Side-chain requirements of a minibinder against a bacterial nucleotidyl transferase domain

The target was a bacterial protein containing a polymerase nucleotidyl transferase domain. Its site comprised two largely hydrophobic helical patches, adjoining strands and loops bearing charged residues.

Target sequence: MTKEDIKEILSANREVLRKYKVKSIALFGSYVRNEQREDSDIDLLVEFGEDVTLFDFVDLQDSLSEILGKKVCIVSRRGLSKYIGPYILKEAEAIGEGL

Starting minibinder, 94 residues: EEDIEELLDDVDLENLTENQEDKIFRAVDRKYEENGGEGSIDTFEIVIERLDENGALPEEFVEEFYEIAADDDDDTAILAYSFLKQVFKYALRR

Predicted complex (target, then binder):
Amino acid sequence: MTKEDIKEILSANREVLRKYKVKSIALFGSYVRNEQREDSDIDLLVEFGEDVTLFDFVDLQDSLSEILGKKVCIVSRRGLSKYIGPYILKEAEAIGEGL
Amino acid sequence: EEDIEELLDDVDLENLTENQEDKIFRAVDRKYEENGGEGSIDTFEIVIERLDENGALPEEFVEEFYEIAADDDDDTAILAYSFLKQVFKYALRR
Repeated sequence: MTKEDIKEILSANREVLRKYKVKSIALFGSYVRNEQREDSDIDLLVEFGEDVTLFDFVDLQDSLSEILGKKVCIVSRRGLSKYIGPYILKEAEAIGEGL
Repeated sequence: EEDIEELLDDVDLENLTENQEDKIFRAVDRKYEENGGEGSIDTFEIVIERLDENGALPEEFVEEFYEIAADDDDDTAILAYSFLKQVFKYALRR
């Protein structure tokens, strides 16, 4: 599975993102760098347009894992570390651009 | 079923496997669910304190966690969870 596959699948499942109040979503980590292994987590950076609960956050993570058939790890945009966040933002690629 | 403190006692925090990390997050999720979604971030704090005690986590990340924890915001639990994910992926030795 490539980053292009992930972008296509998530673009086809926008209704799930709307259900969980997702304002934007981007790919980072090994998949965005094309360094993924078969057992690599898919790392997604998510911004919510409204307040959500941790239940909703984890439910979104599980739903995306089911849709993609691989373990998904999501990180909230507002939860980015001031020490780590800049590195994530530098490599992140938005999903849904050019659709 | 397994308490977060017991789980942390059984692992090498400087050399966590991905499976061990998953067990930690499942324990955090379970504790949050048991509290009805009105959870404190105590379970996250236990993990951070244990990482600090073992020298696995640089001091600046410990301080950053407590800045998150001090903020009385509706999404503090999400911020703490996201922060811990970042710690496990980037801040610990692999």

The binder's fifth helix lay across the site, flanked by its second helix near target F55 and its fourth near target Y83. All structures and binding changes were computational predictions, not measurements. Each step made several swaps in the baseline, the best binder up to that point.

Step 1. The swaps were E to Q at position 33, E to K at 67 and Q to L at 86. Binder E33 had touched target F55, E67 had paired with target K82, and Q86 had hydrogen-bonded to the target backbone at G79 and S81. The predicted result was a setback. The F55 contact and both hydrogen bonds disappeared, and lysine faced a like charge; any of these could have contributed.

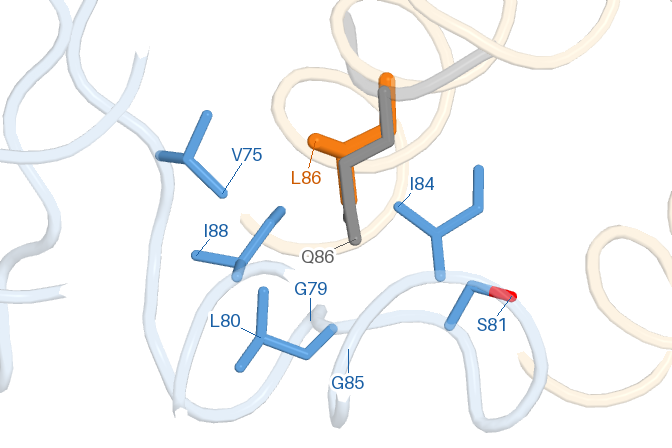
Q to L at position 86, with the old side chain gray, the new one orange and target residues, including G79, S81 and I88, blue. Each close-up shows one of several predicted models, with close polar atoms joined by dashes; a bond that most other predictions lack is treated as absent in the text.

Step 2. This step changed E to Q at position 67, L to I at 79 and S to V at 82. The original residues had met, respectively, target K82, R78 and the S76 backbone. Together, the swaps severely impaired modelled binding. A hydrogen bond replaced the K82 salt bridge, isoleucine lost R78, and valine reached target F57 but lacked serine's backbone-bonding hydroxyl, a plausible cost.

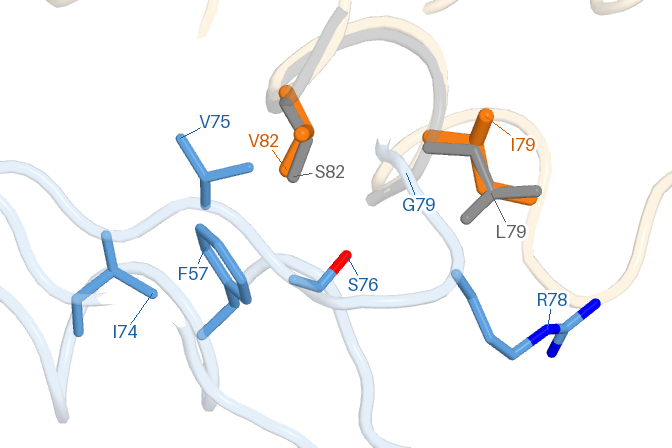
S to V at position 82 and L to I at 79, near target F57, S76 and R78.

Step 3. The swaps were E to F at position 60, K to H at 85 and Y to N at 90, whose side chains had rested against target Y83, C73 and I88, respectively. Introducing them sharply lowered predicted affinity. The binder could not be placed reliably, so no contacts were available to explain the loss.

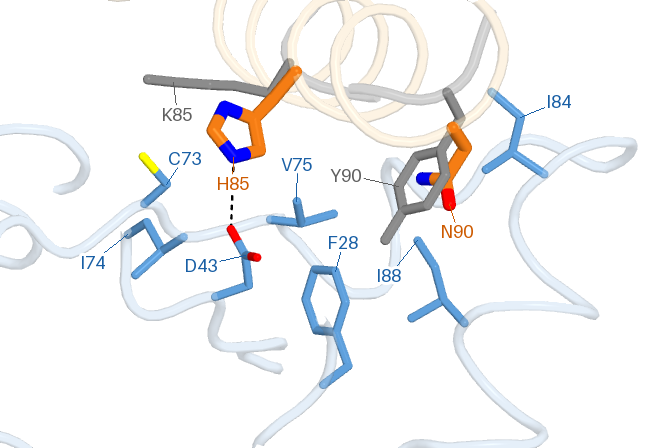
Y to N at position 90 and K to H at 85, near target F28, C73 and I88.

Step 4. This step combined E to K at position 14, F to Y at 61, L to M at 79 and Y to S at 81. The first had lacked a stable partner; the others had touched target Y83 and I84, R78 and G79, and L54, F57 and V58. So edited, the binder was expected to bind about as strongly. Positions 61 and 79 kept their partners while serine only grazed F57, suggesting that the ring at 81 was dispensable.

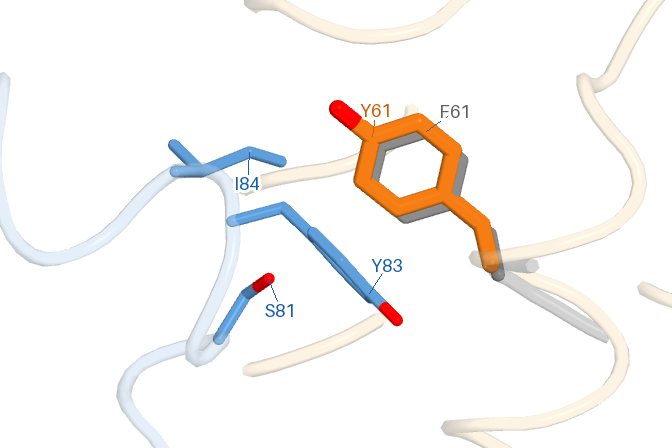
F to Y at position 61, beside target S81, Y83 and I84.

Step 5. The swaps were L to Q at position 79, which had touched target R78 and G79, and Y to N at 81, which had covered target L54, F57 and V58. Compared with the baseline, this binder gained predicted affinity, and both swaps were carried forward. Glutamine kept both partners and asparagine kept L54 and F57. Binder K85 gained a bond to the target I74 backbone, but it had also done so in step 4, so the contacts did not readily explain the gain.

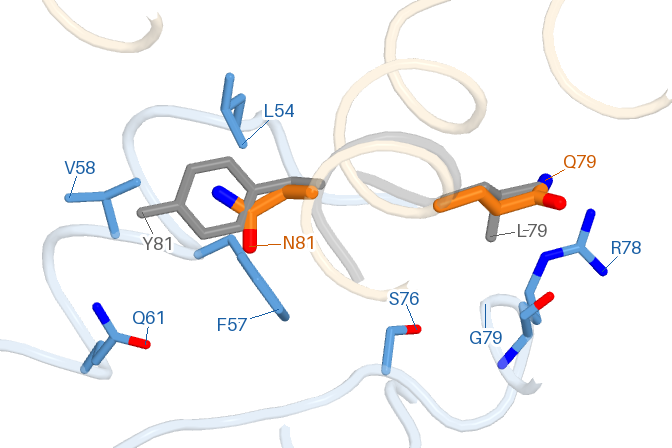
Y to N at position 81 and L to Q at 79, near target L54, F57 and R78.

Step 6. This step changed D to W at position 22, D to L at 74, I to Y at 78 and S to F at 82. Position 74 had been free, while the others had engaged target K71, V52 and F57, and the S76 backbone. The computed outcome was a large setback. No dependable binding arrangement emerged, perhaps because phenylalanine could not fit where serine had approached the target backbone.

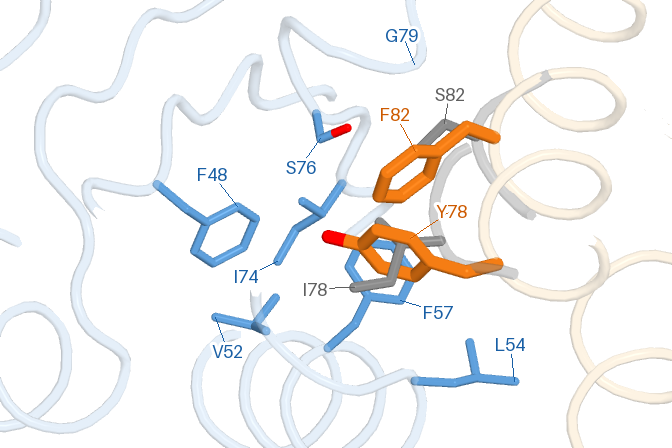
I to Y at position 78 and S to F at 82, near target V52, F57 and S76.

Step 7. The swaps were E to G at position 64, which had hydrogen-bonded to target S81 and the K82 backbone, and D to Y at 75, which had paired with target R78. Once introduced, they greatly impaired predicted binding. Glycine made no lasting contact, and tyrosine lay against target D51 and R78 without a salt bridge. Lost polar anchors probably mattered, and glycine may also have loosened its helix.

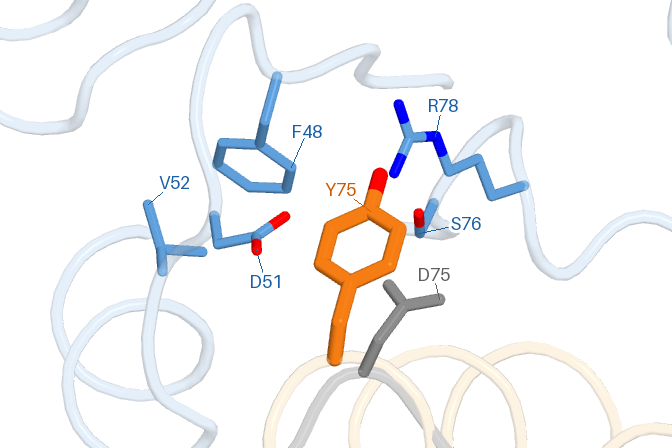
D to Y at position 75, near target D51 and R78.

Step 8. Q to F at position 79, beside target R78 and G79, accompanied Y to M at 90, which had spanned target I84 and I88. Introducing the pair lowered computed affinity. Phenylalanine kept the same neighbours, whereas methionine reached only I84. Reduced cover of this hydrophobic patch was one possible cause.

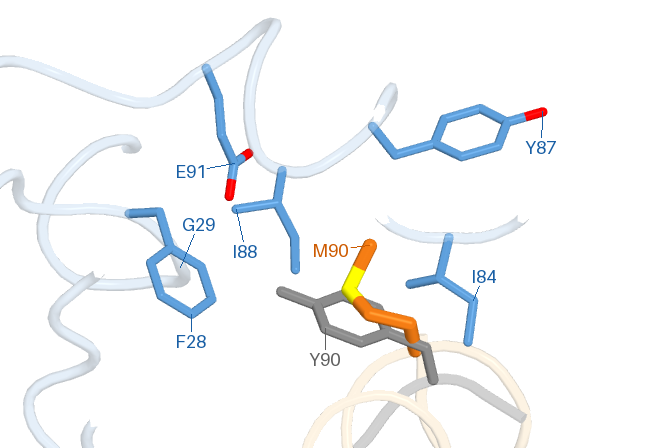
Y to M at position 90, near target F28, I84 and I88.

Step 9. The swaps were E to Q at position 67, the salt-bridge partner of target K82, and D to I at 74, which had no persistent contact. With these, the binder was expected to hold about as tightly. Glutamine left K82 and isoleucine met target D51, so the bridge was either of modest value or compensated.

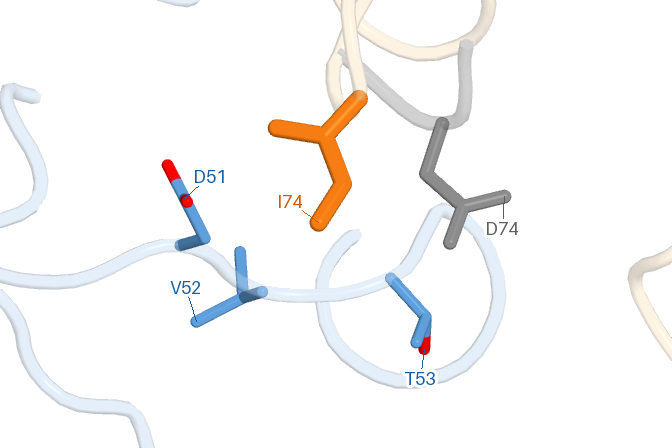
D to I at position 74, beside target D51, V52 and T53.

Step 10. This step changed E to D at position 33, S to P at 82 and K to Y at 85. Glutamate had touched target F55, serine had bonded to target S76, and lysine to target Q61 and I74. Relative to the baseline, predicted affinity fell steeply. The binder's placement became uncertain; proline may have distorted the central helix, although its effect was not isolated.

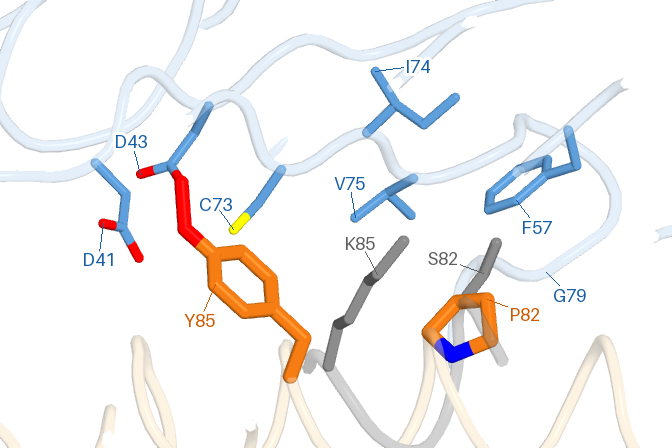
K to Y at position 85 and S to P at 82, near target C73, I74 and V75.

Step 11. The swaps were E to F at position 60, D to N at 75 and I to T at 78, previously against target Y83, R78 and the patch around V52 and F57, respectively. The modelled change was roughly neutral. Phenylalanine kept Y83, and asparagine touched R78 without a salt bridge. New hydrogen bonds, including threonine's to the V52 backbone, may have offset the lost charge pairing and packing.

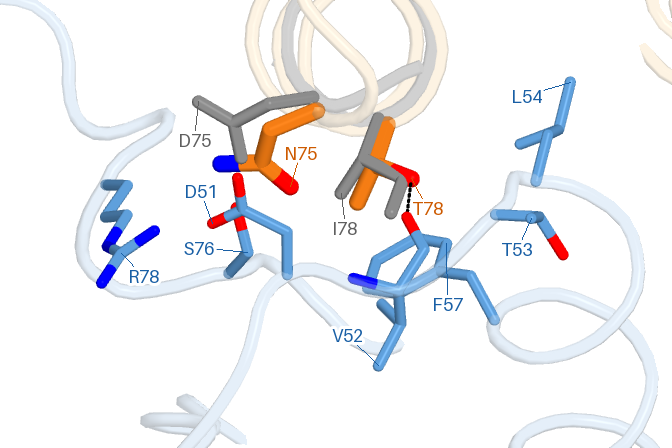
I to T at position 78 and D to N at 75, near target V52, F57 and R78.

Step 12. This step combined E to S at position 18, D to F at 29, F to Y at 61 and A to L at 69. The first three had lain near target D41, L54 and V58, and Y83 and I84; the last had no partner. The swaps left predicted binding essentially unchanged. Serine replaced a like-charge approach with hydrogen bonds to target D41 and K71, and binder F29 covered target L54, F55 and V58, but these apparently favorable contacts did not explain the outcome.

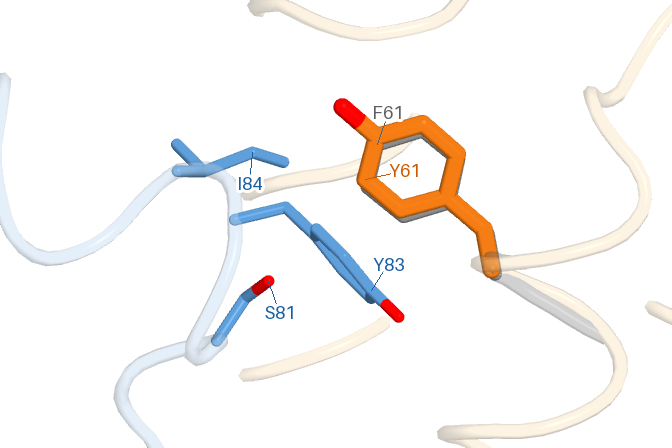
F to Y at position 61, with target S81, Y83 and I84.

Step 13. The swaps were E to A at position 18, I to Y at 78 and F to N at 83, formerly beside target D41, the V52 patch and S81, respectively. Introducing them reduced modelled affinity. Tyrosine reached target F48 and D51, alanine and asparagine made only glancing contacts, and binder D75 lost its bridge to target R78. The larger residue at 78 may have displaced that pairing.

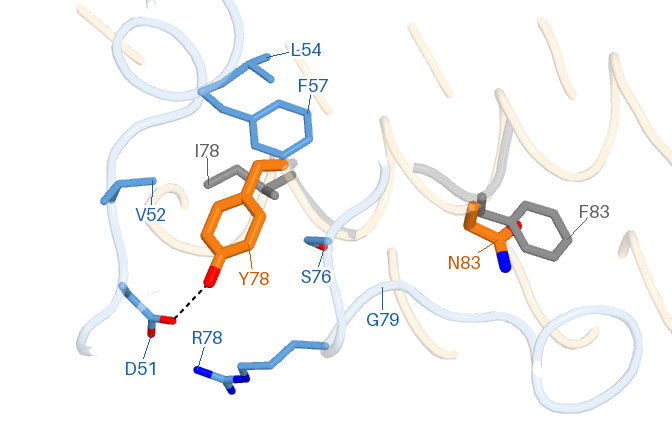
I to Y at position 78 and F to N at 83, near target D51, F57 and G79.

Step 14. This step changed D to Q at position 22, A to F at 77 and I to M at 78. Aspartate had paired with target K71, and both other residues had touched target L54. The edited binder was expected to bind less strongly. Glutamine bonded to target D41 instead, and phenylalanine kept L54 while binder M78 and N81 lost it, possibly through crowding.

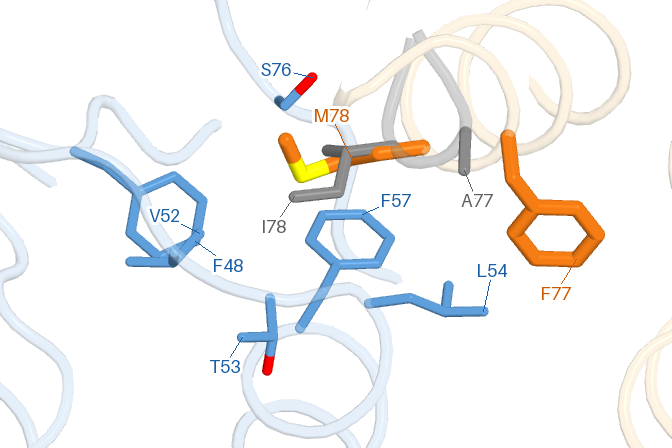
I to M at position 78 and A to F at 77, near target V52, L54 and F57.

Step 15. The swaps were E to F at position 60, which had leaned on target Y83, and V to F at 87, which had brushed target I84. Against the baseline, the binder showed a loss of predicted affinity. Both contacts persisted, but binder F61 lost Y83. Since the swap at 60 had been tolerated in step 11, bulk at 87 was the likelier, though unproven, cause.

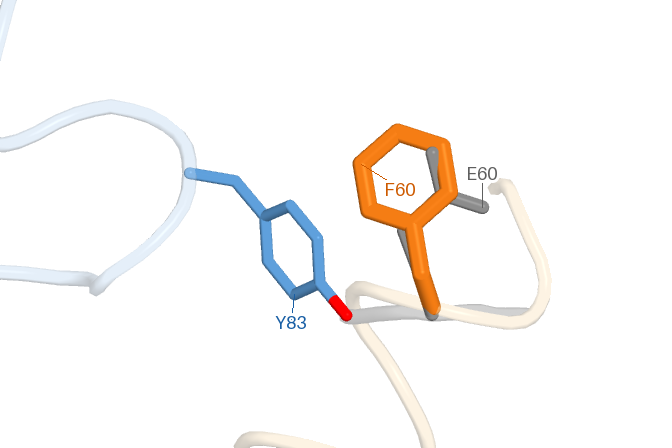
E to F at position 60, beside target Y83.

Step 16. This step combined D to L at position 29, F to Y at 44 and F to Y at 61. Position 29 had skimmed target L54 and V58, 44 had lacked a partner, and 61 had touched target Y83 and I84. The predicted result was an improvement, and all three entered the baseline. Leucine settled against target L54, F55 and V58, binder Y44 grazed L54, and binder R26 paired with target D62. Leucine plausibly suited this nonpolar patch, but step 12 had made similar contacts at 29 and 61 without benefit, so no single swap could be credited.

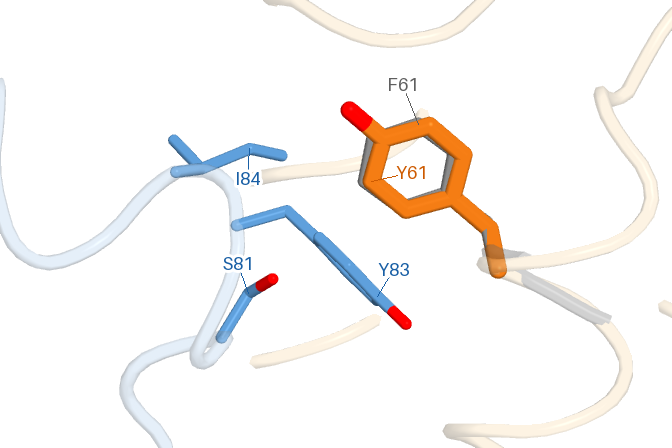
F to Y at position 61, near target S81, Y83 and I84.

Step 17. The swaps were Q to M at position 79, next to target R78, and Q to N at 86, which had bonded to the target backbone at G79 and S81. In this binder they severely impaired computed binding. No trustworthy complex was obtained. Methionine at 79 had been tolerated in step 4, suggesting that asparagine was too short to reach the backbone.

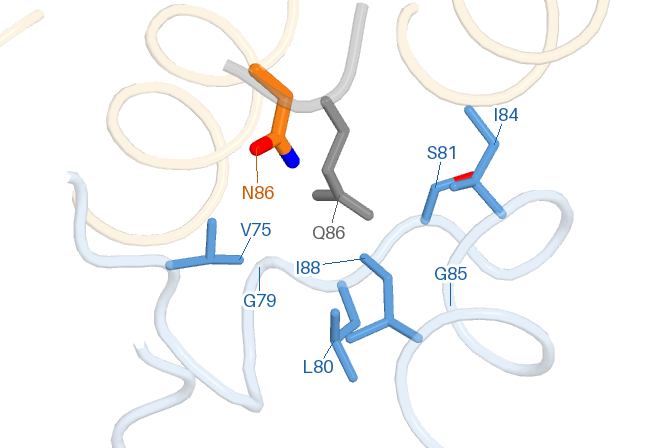
Q to N at position 86, near target G79, L80 and S81.

Step 18. This step changed E to L at position 33, E to D at both 60 and 64, and A to P at 77, whose partners had included target F55, Y83, S81 and L54, respectively. Introducing the set lowered predicted affinity. Position 64 kept its hydrogen bonds, but 60 drew back from Y83, and binder R26 and L29 lost target D62 and F55. Several small losses may have accumulated.

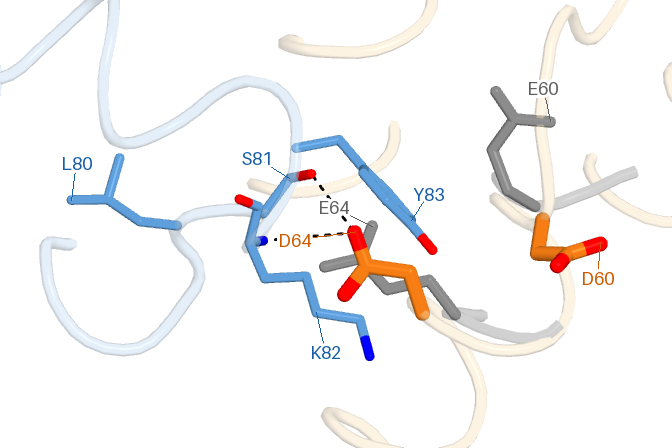
E to D at positions 64 and 60, beside target S81, K82 and Y83.

Step 19. The swaps were E to S at position 18, E to R at 33, G to K at 37 and D to E at 73. Position 18 had faced the like charge of target D41, 33 had touched target F55, and the others had been free. So edited, the binder was expected to bind more strongly, and all four were kept. Serine bonded to D41 and the target K71 backbone, arginine kept F55, lysine stayed free and glutamate brushed target R78. Making an acidic binder less negative may have helped, although the same serine had brought no net gain in step 12.

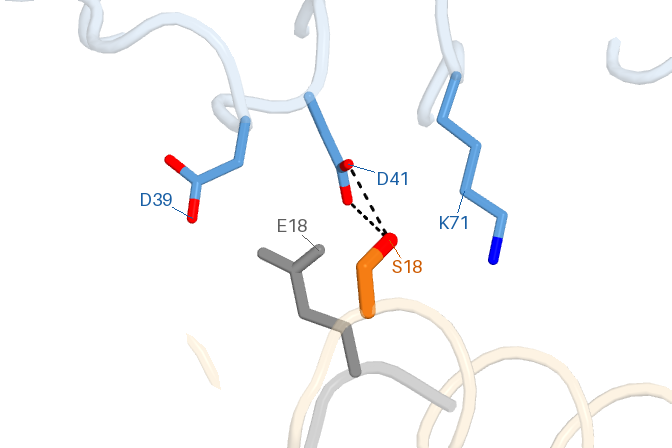
E to S at position 18, near target D39, D41 and K71.

The best design carried the swaps of steps 5, 16 and 19. It had a confidently modelled interface and was predicted to bind far better than the starting binder.

Final sequence: EEDIEELLDDVDLENLTSNQEDKIFRAVLRKYRENGKEGSIDTYEIVIERLDENGALPEEYVEEFYEIAADDEDDTAIQANSFLKQVFKYALRR

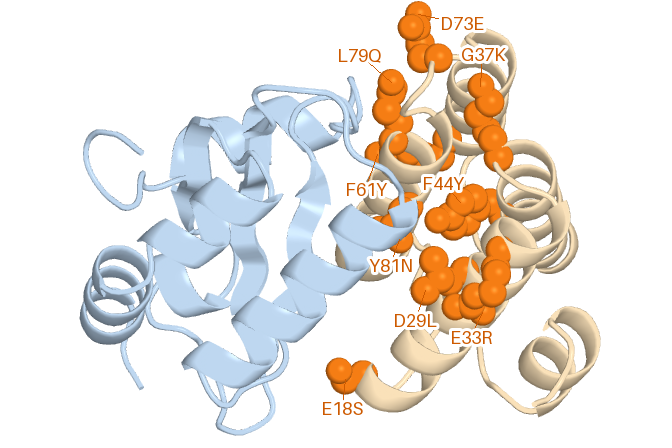
The final complex, with the target pale blue, the binder pale orange and side chains that differ from the start as orange spheres.

Overall, the predictions favored a central helix that hydrogen-bonded to the target backbone through a small serine at 82, a long lysine at 85 and glutamine at 86. Around this core, they favored nonpolar cover of the target L54 patch by binder L29, A77 and I78, and aromatic residues at 61 and 90 against target Y83, I84 and I88. Amides suited binder positions 79 and 81, and an acid at 64 suited the loop around target S81. At the rim, the best design offered target D41 a serine and paired binder R26, E67, D75 and K89 with opposite charges, although the bridges from 67 and 75 appeared replaceable.

The predictions disfavored sets that put branching, bulk or proline at binder position 82, replaced 85, 86 or 90, removed the side chain at 64, or enlarged 77, 78 or 87. Because every step combined swaps, these preferences remained inferences, and additional contacts alone did not guarantee stronger predicted binding.